Binder design against an amidohydrolase-related domain-containing protein

The target is an amidohydrolase-related domain-containing protein from Salinisphaera japonica.

Target sequence: MDRSGITRACVFPPLMADYHTANLELRDWALDNEPRALVFARLGGADGPRPVRRFWQARQALGARLKGVAASVPDLEGFAGVKMIPHLSGLPDTETMTAINAAELPVLIHAGAHSTPSWIEKTVLPRLRGPVILAHLGAYPTEAGLLTDAVDLARRNARVYLDTSGVWVSEFLRYAAQRVPGKMLFGSDAPLAHPDVAWLQLASAIRCDKTLETIGWTNAAALFNLPGQFDR

Starting minibinder: MKLKLEEKKGEDWKLIVALDEENNDIGNLVIQNVDGEKTPWIAVIVINSKLIKQEFFTDKSKIEEAKKLFKKLVKELEKQ

Computed backbone of the complex, before any changes:
Amino acid sequence: MDRSGITRACVFPPLMADYHTANLELRDWALDNEPRALVFARLGGADGPRPVRRFWQARQALGARLKGVAASVPDLEGFAGVKMIPHLSGLPDTETMTAINAAELPVLIHAGAHSTPSWIEKTVLPRLRGPVILAHLGAYPTEAGLLTDAVDLARRNARVYLDTSGVWVSEFLRYAAQRVPGKMLFGSDAPLAHPDVAWLQLASAIRCDKTLETIGWTNAAALFNLPGQFDR
Amino acid sequence: MKLKLEEKKGEDWKLIVALDEENNDIGNLVIQNVDGEKTPWIAVIVINSKLIKQEFFTDKSKIEEAKKLFKKLVKELEKQ
């Protein structure tokens, strides 16, 4: 693994009022500027933060009628997956969930104290057919009980994966890697965390090159059908 | 217990890890610049699987304060 070791990265828009436009702009930018990026569409119950959502829903519906654009169903073509942050942006409506499932896209979902592994299992997983990735090992910010719940969920559910983003506690990384190495995906939560530091923390916790390659590459390559990774 | 410190750094980050005799990561200090934030730096200290500090700052003297705190906590852990 070279210094960064990063050949592909998942990217998605930050918190903002209009994710529809931001998703498309990021996708189009990445096509021209960073072909290694796997662009995720950030989706929720409505565009933007919860306090503004009711206002923008009404304006968006009017705009769609005037322009002939459906306000609630995003165009998912060209996206590698979907990002959800339920406590900030809510959950997508039924039509959007249907579109996600039709596109067979993996879903990366914030998981921790505000959207627990148990809540995701009961509320979110039944609405999705594809892979679901619990961000932060399901333990955001540093909840050991949530970690064990997330690892158990990933172990017993074929569709559930975990990412390492924002995980500062090496014991958490080690705990998960010892139990579900085939379900873990490397993440840094950039720009909030430097990718080189995140990788070194993982490497320090695991100290096994085969496991690091699995977490840093092999699992993601299989999940996203990356070229040259699948030969049997 | 006997602990050793392992340090790595890049242009805008530093990682110090406290390792036991079996090379298990018992604690770590992360200092890094955070792009696009109002506060350009973050310090994170973890000791014995417990988050001790997570602070954003602009005053670079806080980097040395965080290093001193981490080394103090490591020495305290060695006495246990």
């Amino acid at each position: 693994m070279d210094r960064s070791g990063i050949t592909r990265a998942c990217v998605f828009p930050p918190l903002m009022a209009d994710y529809h436009t931001a998703n498309l702009e990021l996708r189009d930018w990445a096509l021209d500027n960073e072909p290694r990026a796997l662009v995720f569409a950030r989706l929720g119950g409505a565009d933007g933060p919860r306090p503004v959502r009711r206002f923008w829903q009404a304006r968006q519906a009017l705009g769609a009628r005037l322009k002939g654009v459906a306000a609630s169903v995003p165009d998912l073509e060209g996206f590698a997956g979907v990002k959800m942050i339920p406590h900030l942006s809510g959950l997508p409506d039924t039509e959007t969930m249907t579109a996600i499932n039709a596109a067979e896209l993996p879903v990366l979902i914030h998981a921790g104290a505000h959207s627990t592994p148990s809540w995701i299992e009961k509320t979110v997983l039944p609405r999705l057919r594809g892979p679901v990735i619990l961000a932060h090992l399901g333990a955001y910010p540093t909840e050991a009980g949530l970690l064990t719940d997330a690892v158990d969920l990933a172990r017993r559910n074929a569709r559930v994966y975990l990412d390492t983003s924002g995980v500062w506690v090496s014991e958490f990384l080690r705990y998960a890697a010892q139990r579900v190495p085939g379900k873990m995906l490397f993440g840094s939560d950039a720009p909030l965390a430097h990718p080189d530091v995140a990788w070194l923390q993982l490497a320090s916790a695991i100290r096994c090159d085969k496991t690091l390659e699995t977490i840093g590459w092999t699992n993601a390559a299989a999940l996203f059908n990356l070229p040259g990774q699948f030969d049997r | 217990m006997k602990l050793k410190l392992e340090e790595k750094k890049g242009e805008d980050w530093k990682l110090i890890v406290a390792l036991d005799e079996e090379n298990n990561d018992i604690g770590n200090l992360v200092i890094q610049n955070v792009d696009g934030e109002k506060t350009p730096w973050i310090a994170v200290i973890v000791i014995n699987s417990k988050l001790i500090k997570q602070e954003f700052f602009t005053d670079k003297s806080k980097i040395e304060e965080a290093k001193k705190l981490f080394k103090k906590l490591v020495k305290e852990l060695e006495k246990q």

All structures and binding effects here are model predictions, not experimental findings.

Trial 1. The D12T, L19F, E37K, L51F variant brings no predicted gain or loss, so the starting design remains the reference. It removes two acidic loop residues and adds aromatic rings to strands 2 and 5, but neither design settles reliably on the target.

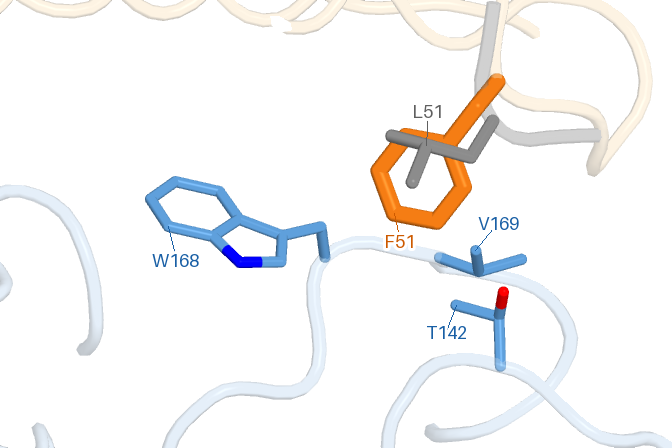
L51F with target T142, W168 and V169; close-ups show old side chains in gray, new ones in orange and target residues in blue. Only one of the repeated predictions is pictured each time, with dashes for its possible hydrogen bonds; only those that persist from model to model count as bonds in the text.

Trial 2. L19V, V34F and S49T make essentially no difference to predicted complex formation. With a smaller side chain on strand 2 and larger ones in the loops, the binder's placement is still uncertain, and the reference stays.

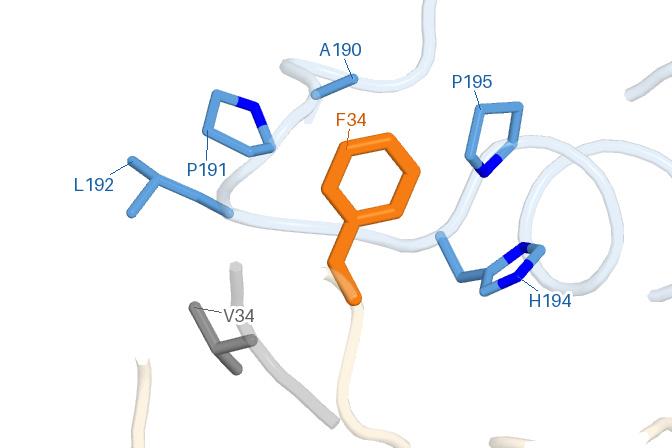
V34F with target P191, L192 and H194.

Trial 3. The D12N, L19K, N28F, D35L variant, set against the reference, is a weaker predicted binder and is dropped. It shifts the charge toward positive and replaces an amide on strand 3 with a ring. Without a dependable pose, contacts cannot explain the loss.

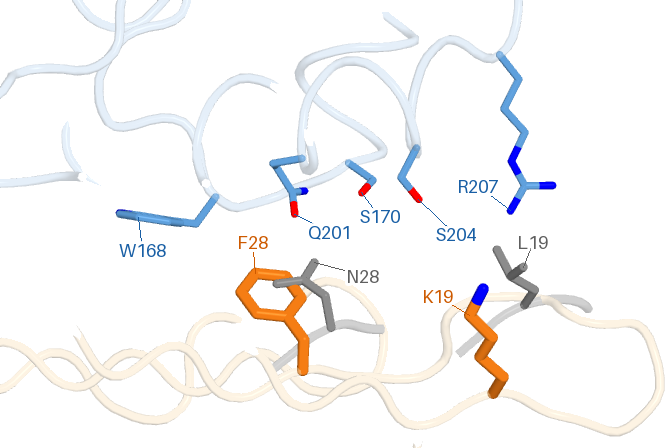
N28F and L19K with target W168, S170, Q201, S204 and R207.

Trial 4. Swap in W13F, N48E and S49G, and the binder is expected to bind much like the reference, which stays. A smaller ring on strand 2 and a more acidic, flexible loop still yield no definite interface.

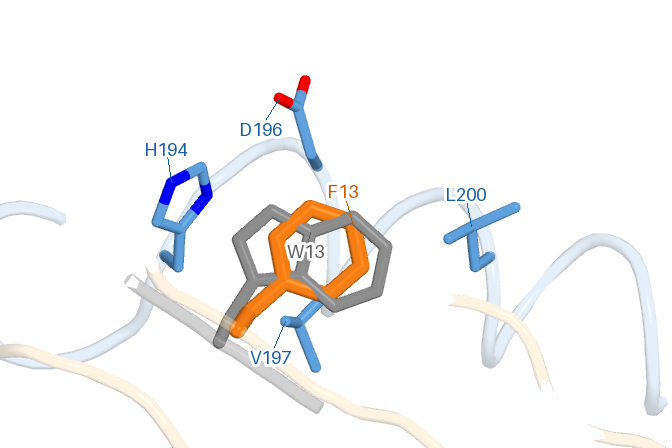
W13F with target H194, D196, V197 and L200.

Trial 5. L19F, I42L and V46T: a far better predicted binder, and the new reference. A defined pose appears. On strand 4, L42 rests against target W168 and T46 against target W168 and V169, while F19 on strand 2 meets target S204 and R207. Leucine and threonine's methyl group plausibly suit the nonpolar patch at W168. No change can be credited alone, and L19F brought no gain in trial 1's combination.

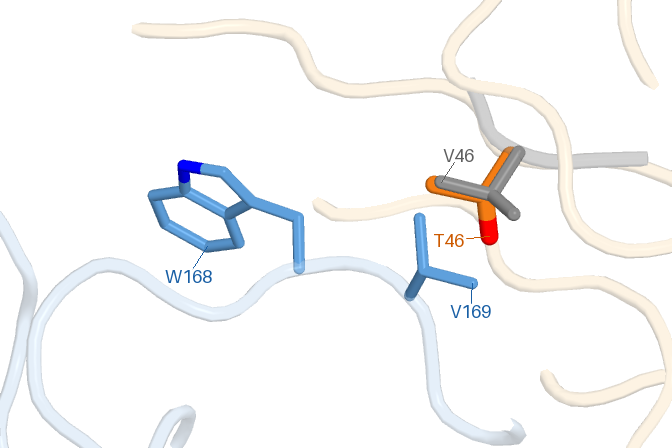
V46T with target W168 and V169.

Trial 6. The K8P, L15I, N33D, L51E variant is a drop, predicted to bind far worse, with no reliable pose. In the reference, binder K8 and L15 both lie against target L200, and L51 grazes target T142 and V169. Proline may disrupt strand 1, and glutamate puts charge beside a nonpolar side chain, but these effects cannot be separated.

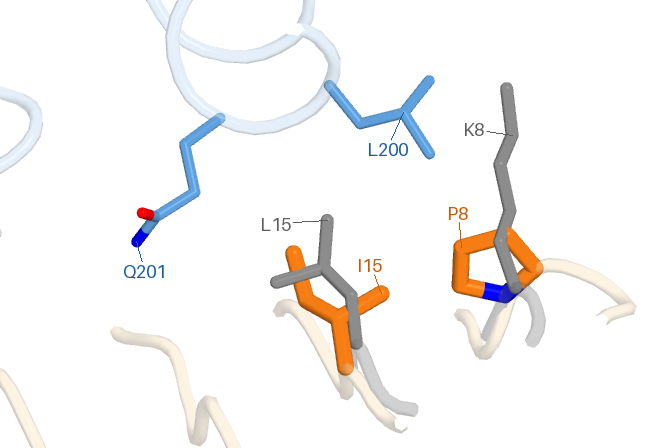
L15I and K8P with target L200 and Q201, the variant overlaid on the earlier pose.

Trial 7. N28T has a large predicted consequence for complex formation: a loss, so it is discarded. Binder N28, on strand 3, hydrogen-bonds to target S170 and Q201 in the reference, and this change alone leaves the pose unresolved. Threonine is polar too, but probably lacks the reach and geometry of the amide.

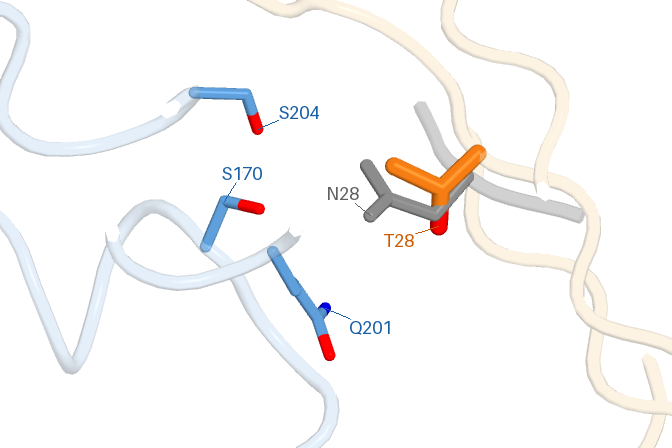
N28T with target S170, Q201 and S204.

Trial 8. The V30Q, V44K, S49I variant is predicted to be a far weaker binder than the reference and is dropped. Binder V30 and V44 had covered target W168, with V30 also reaching target V197, and S49 had hydrogen-bonded to target E171. The pose becomes uncertain, possibly because polar and charged groups now face the hydrophobic patch.

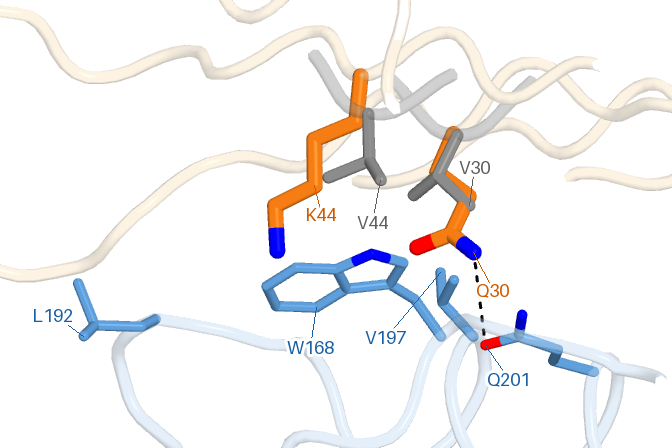
V30Q and V44K with target W168, L192, V197 and Q201.

Trial 9. Swap in D12Y, D25V and V30K, and predicted binding ends up far weaker, with no settled pose; the reference stays. Binder loop residue D25 had hydrogen-bonded to target S170 and S204, which valine's side chain cannot do. Binder D12's bond to target H194 is also given up, and position 30 again turns polar, so the cause may be shared.

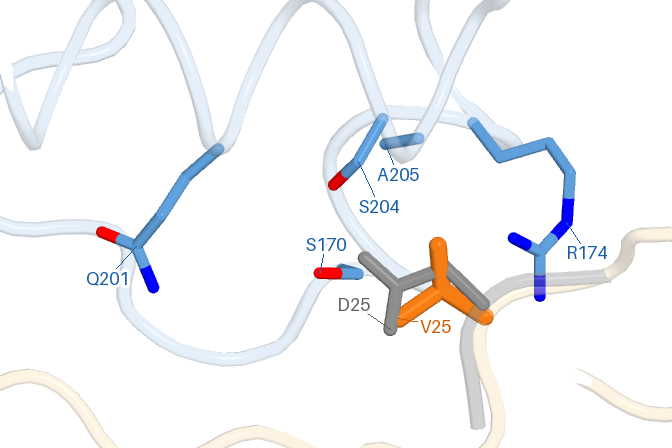
D25V with target S170, R174, S204 and A205, the variant overlaid on the earlier pose.

Trial 10. K9S, D25L and L42V: a worse predicted binder, not carried forward. Binder L25 lies against target S170, R174 and A205 but lacks aspartate's hydrogen bonds, and the shorter V42 no longer holds target W168. Position 9 makes no lasting contact either way. New interactions, including a salt bridge from binder E6 to target R207, apparently do not compensate.

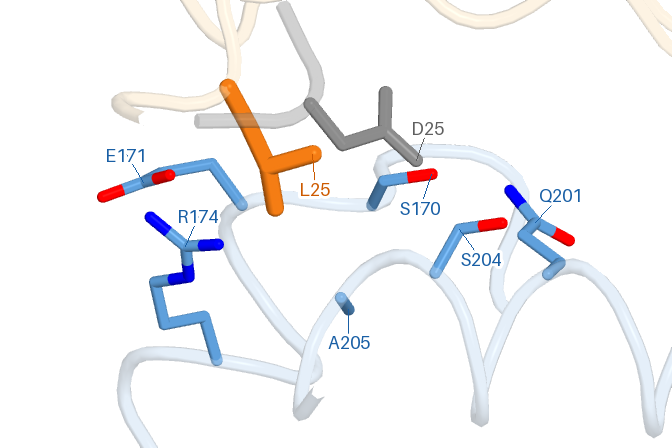
D25L with target S170, R174, S204 and A205.

Trial 11. The S49A variant is a keeper, predicted to bind far better, and becomes the reference. Serine in this binder loop hydrogen-bonded to target E171; alanine bonds to it through the backbone and sits against it. A methyl group may allow a closer fit without the cost of stripping water from a hydroxyl.

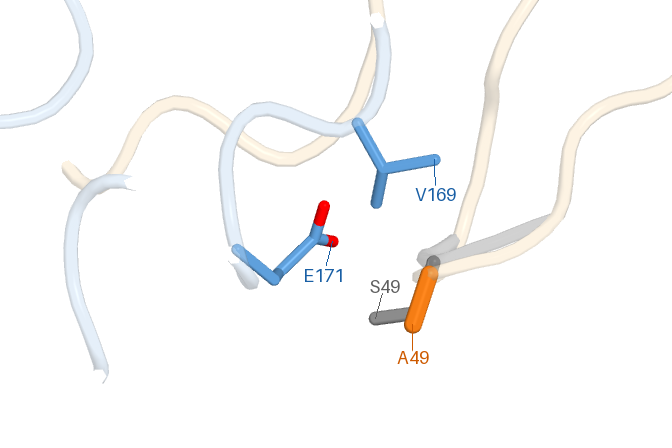
S49A with target V169 and E171.

Trial 12. Q32N, V34F and L51H bring a large predicted loss in complex formation and are discarded. Binder Q32, on strand 3, had hydrogen-bonded to the backbone of target L192 and H194, with V34 against target P191 and L51 brushing target T142, W168 and V169. The pose is now unclear; asparagine may fall short of that backbone, or the new rings may crowd the interface.

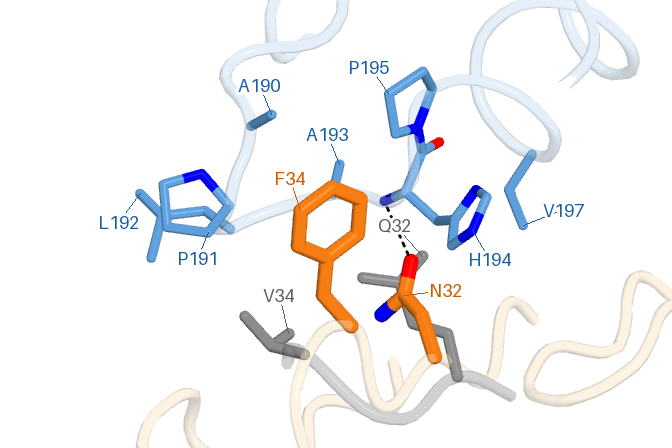
Q32N and V34F with target P191, L192, A193 and H194.

Trial 13. The K8Y, F19L, D25S, T46V variant is a far weaker predicted binder than the reference, which stays. Binder S25 keeps the backbone bond to target R174 but loses the bonds to target S170 and S204, and V46 keeps target V169 but loses W168. These losses seem likelier causes than Y8, which still meets target L200, or L19, whose contact is marginal, as F19's was.

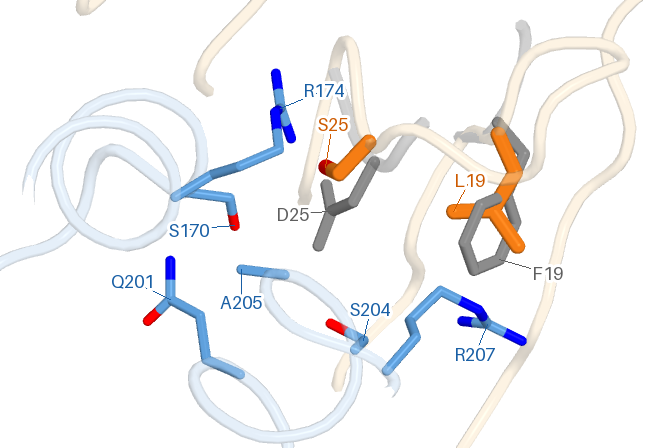
D25S and F19L with target S170, R174, S204 and R207.

Trial 14. Swap in D12Q, and the binder is expected to bind about as well as the reference, so the change is not kept. The loop's hydrogen bond to target H194 disappears, suggesting that it contributes little.

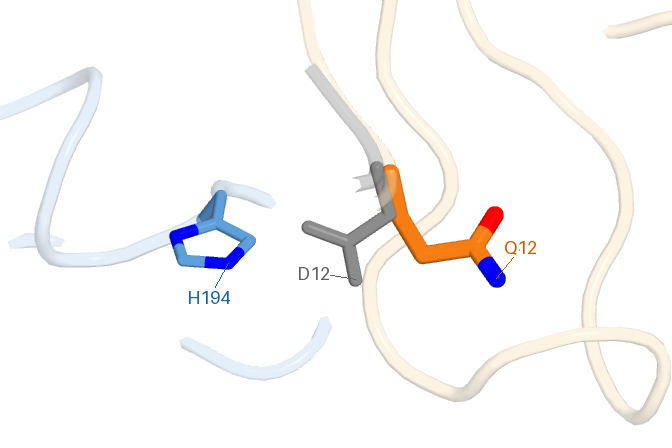
D12Q with target H194.

Trial 15. D12H, V17L, A18L and E37I: a better predicted binder, and the new reference. On strand 2, the longer L17 sits against target S204, which valine only skimmed. Binder I37 brushes target L192, while H12 and L18 make no lasting contact. Elsewhere, binder N28 trades its bond to target S170 for one to the backbone of target W168, and L51 closes on target T142, though Q32 and V34 lose some packing. Better filling at position 17 is a plausible but unisolated cause.

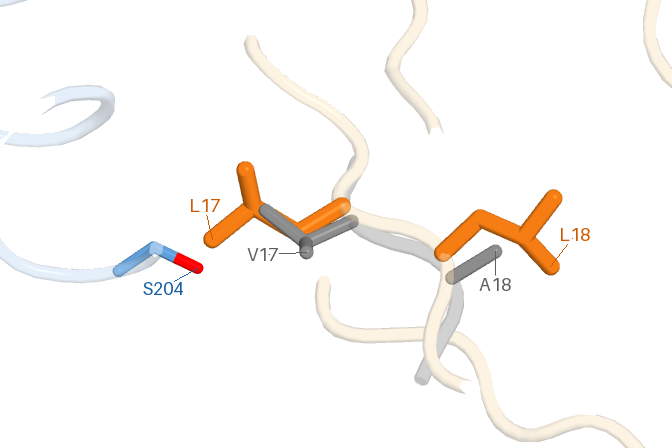
V17L and A18L with target S204.

Trial 16. The K8F, L17Q, F19L, Q32M variant is a drop, predicted to bind worse. Binder Q17 gains hydrogen bonds to target S204 and the L200 backbone, F8 stays on target L200, and L19 meets target R207. M32 spreads over target W168, A193, H194 and V197 but gives up glutamine's bonds to the target backbone. That may outweigh the gains, though the contacts do not settle it.

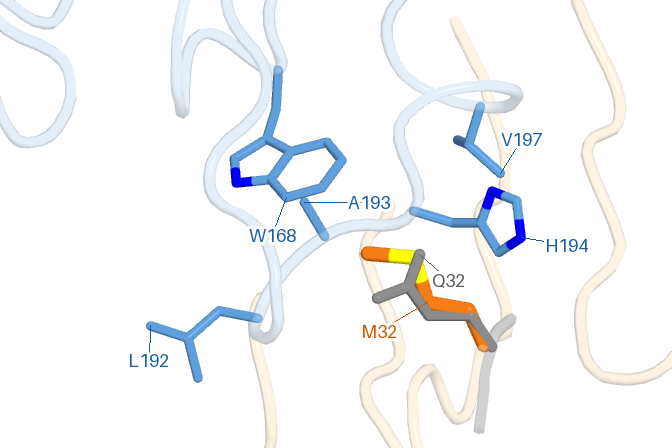
Q32M with target W168, L192, A193, H194 and V197.

Trial 17. K8E, L15Y and K50E cause a large predicted loss in complex formation and are not kept. Binder K8 and L15 had lain against target L200, with K50 just reaching target V169; now no pose is dependable. Tyrosine may be too bulky, and the new glutamates may be repelled by nearby acidic residues such as target E171 and D196.

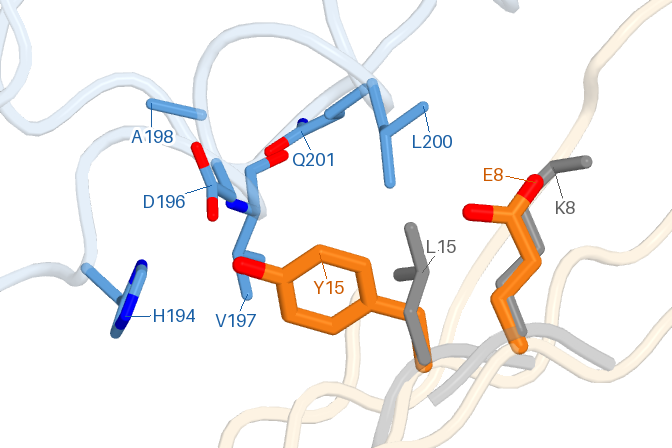
L15Y and K8E with target D196, V197, L200 and Q201, the variant overlaid on the earlier pose.

The best design is that of trial 15, carrying D12H, V17L, A18L, L19F, E37I, I42L, V46T and S49A. It is predicted to bind far better than the start, with a well-defined interface.

Final sequence: MKLKLEEKKGEHWKLILLFDEENNDIGNLVIQNVDGIKTPWLAVITINAKLIKQEFFTDKSKIEEAKKLFKKLVKELEKQ

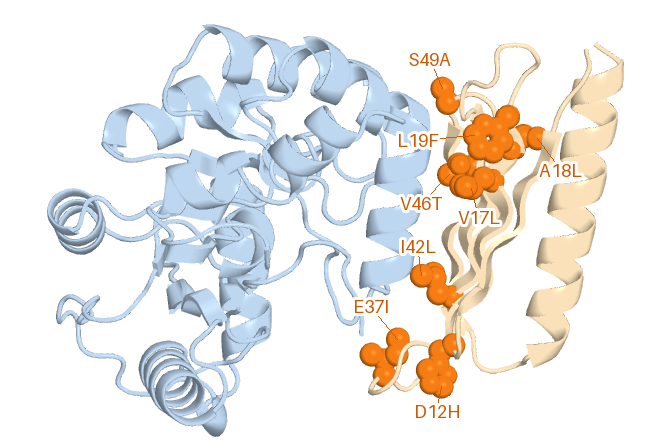
The final complex, with the target pale blue, the binder pale orange and side chains that differ from the start as orange spheres.

The predictions favor a largely nonpolar binder sheet over this site. Binder V30, L42, V44 and T46 cover target W168, while W13, L15 and K8 gather at target L200, with W13 also meeting target H194, D196 and V197. At the edges, binder V34 and F56 meet target L192, L17 meets target S204, and L51 meets target T142.

They also favor polar groups of the right length: binder aspartate at 25 for target S170 and S204, asparagine at 28 near the target W168 backbone, and glutamine at 32 for the backbone of target L192 and H194. Alanine suits position 49, against target E171, and position 12 needs no hydrogen bond. Single changes support the choices at 12, 28 and 49; the rest are inferred from combinations and modelled contacts. The predictions argue against polar or charged replacements at 30 and 44, threonine at 28, shorter side chains at 32 or 42, and trading the hydrogen bonds at 25 or 32 for nonpolar contact.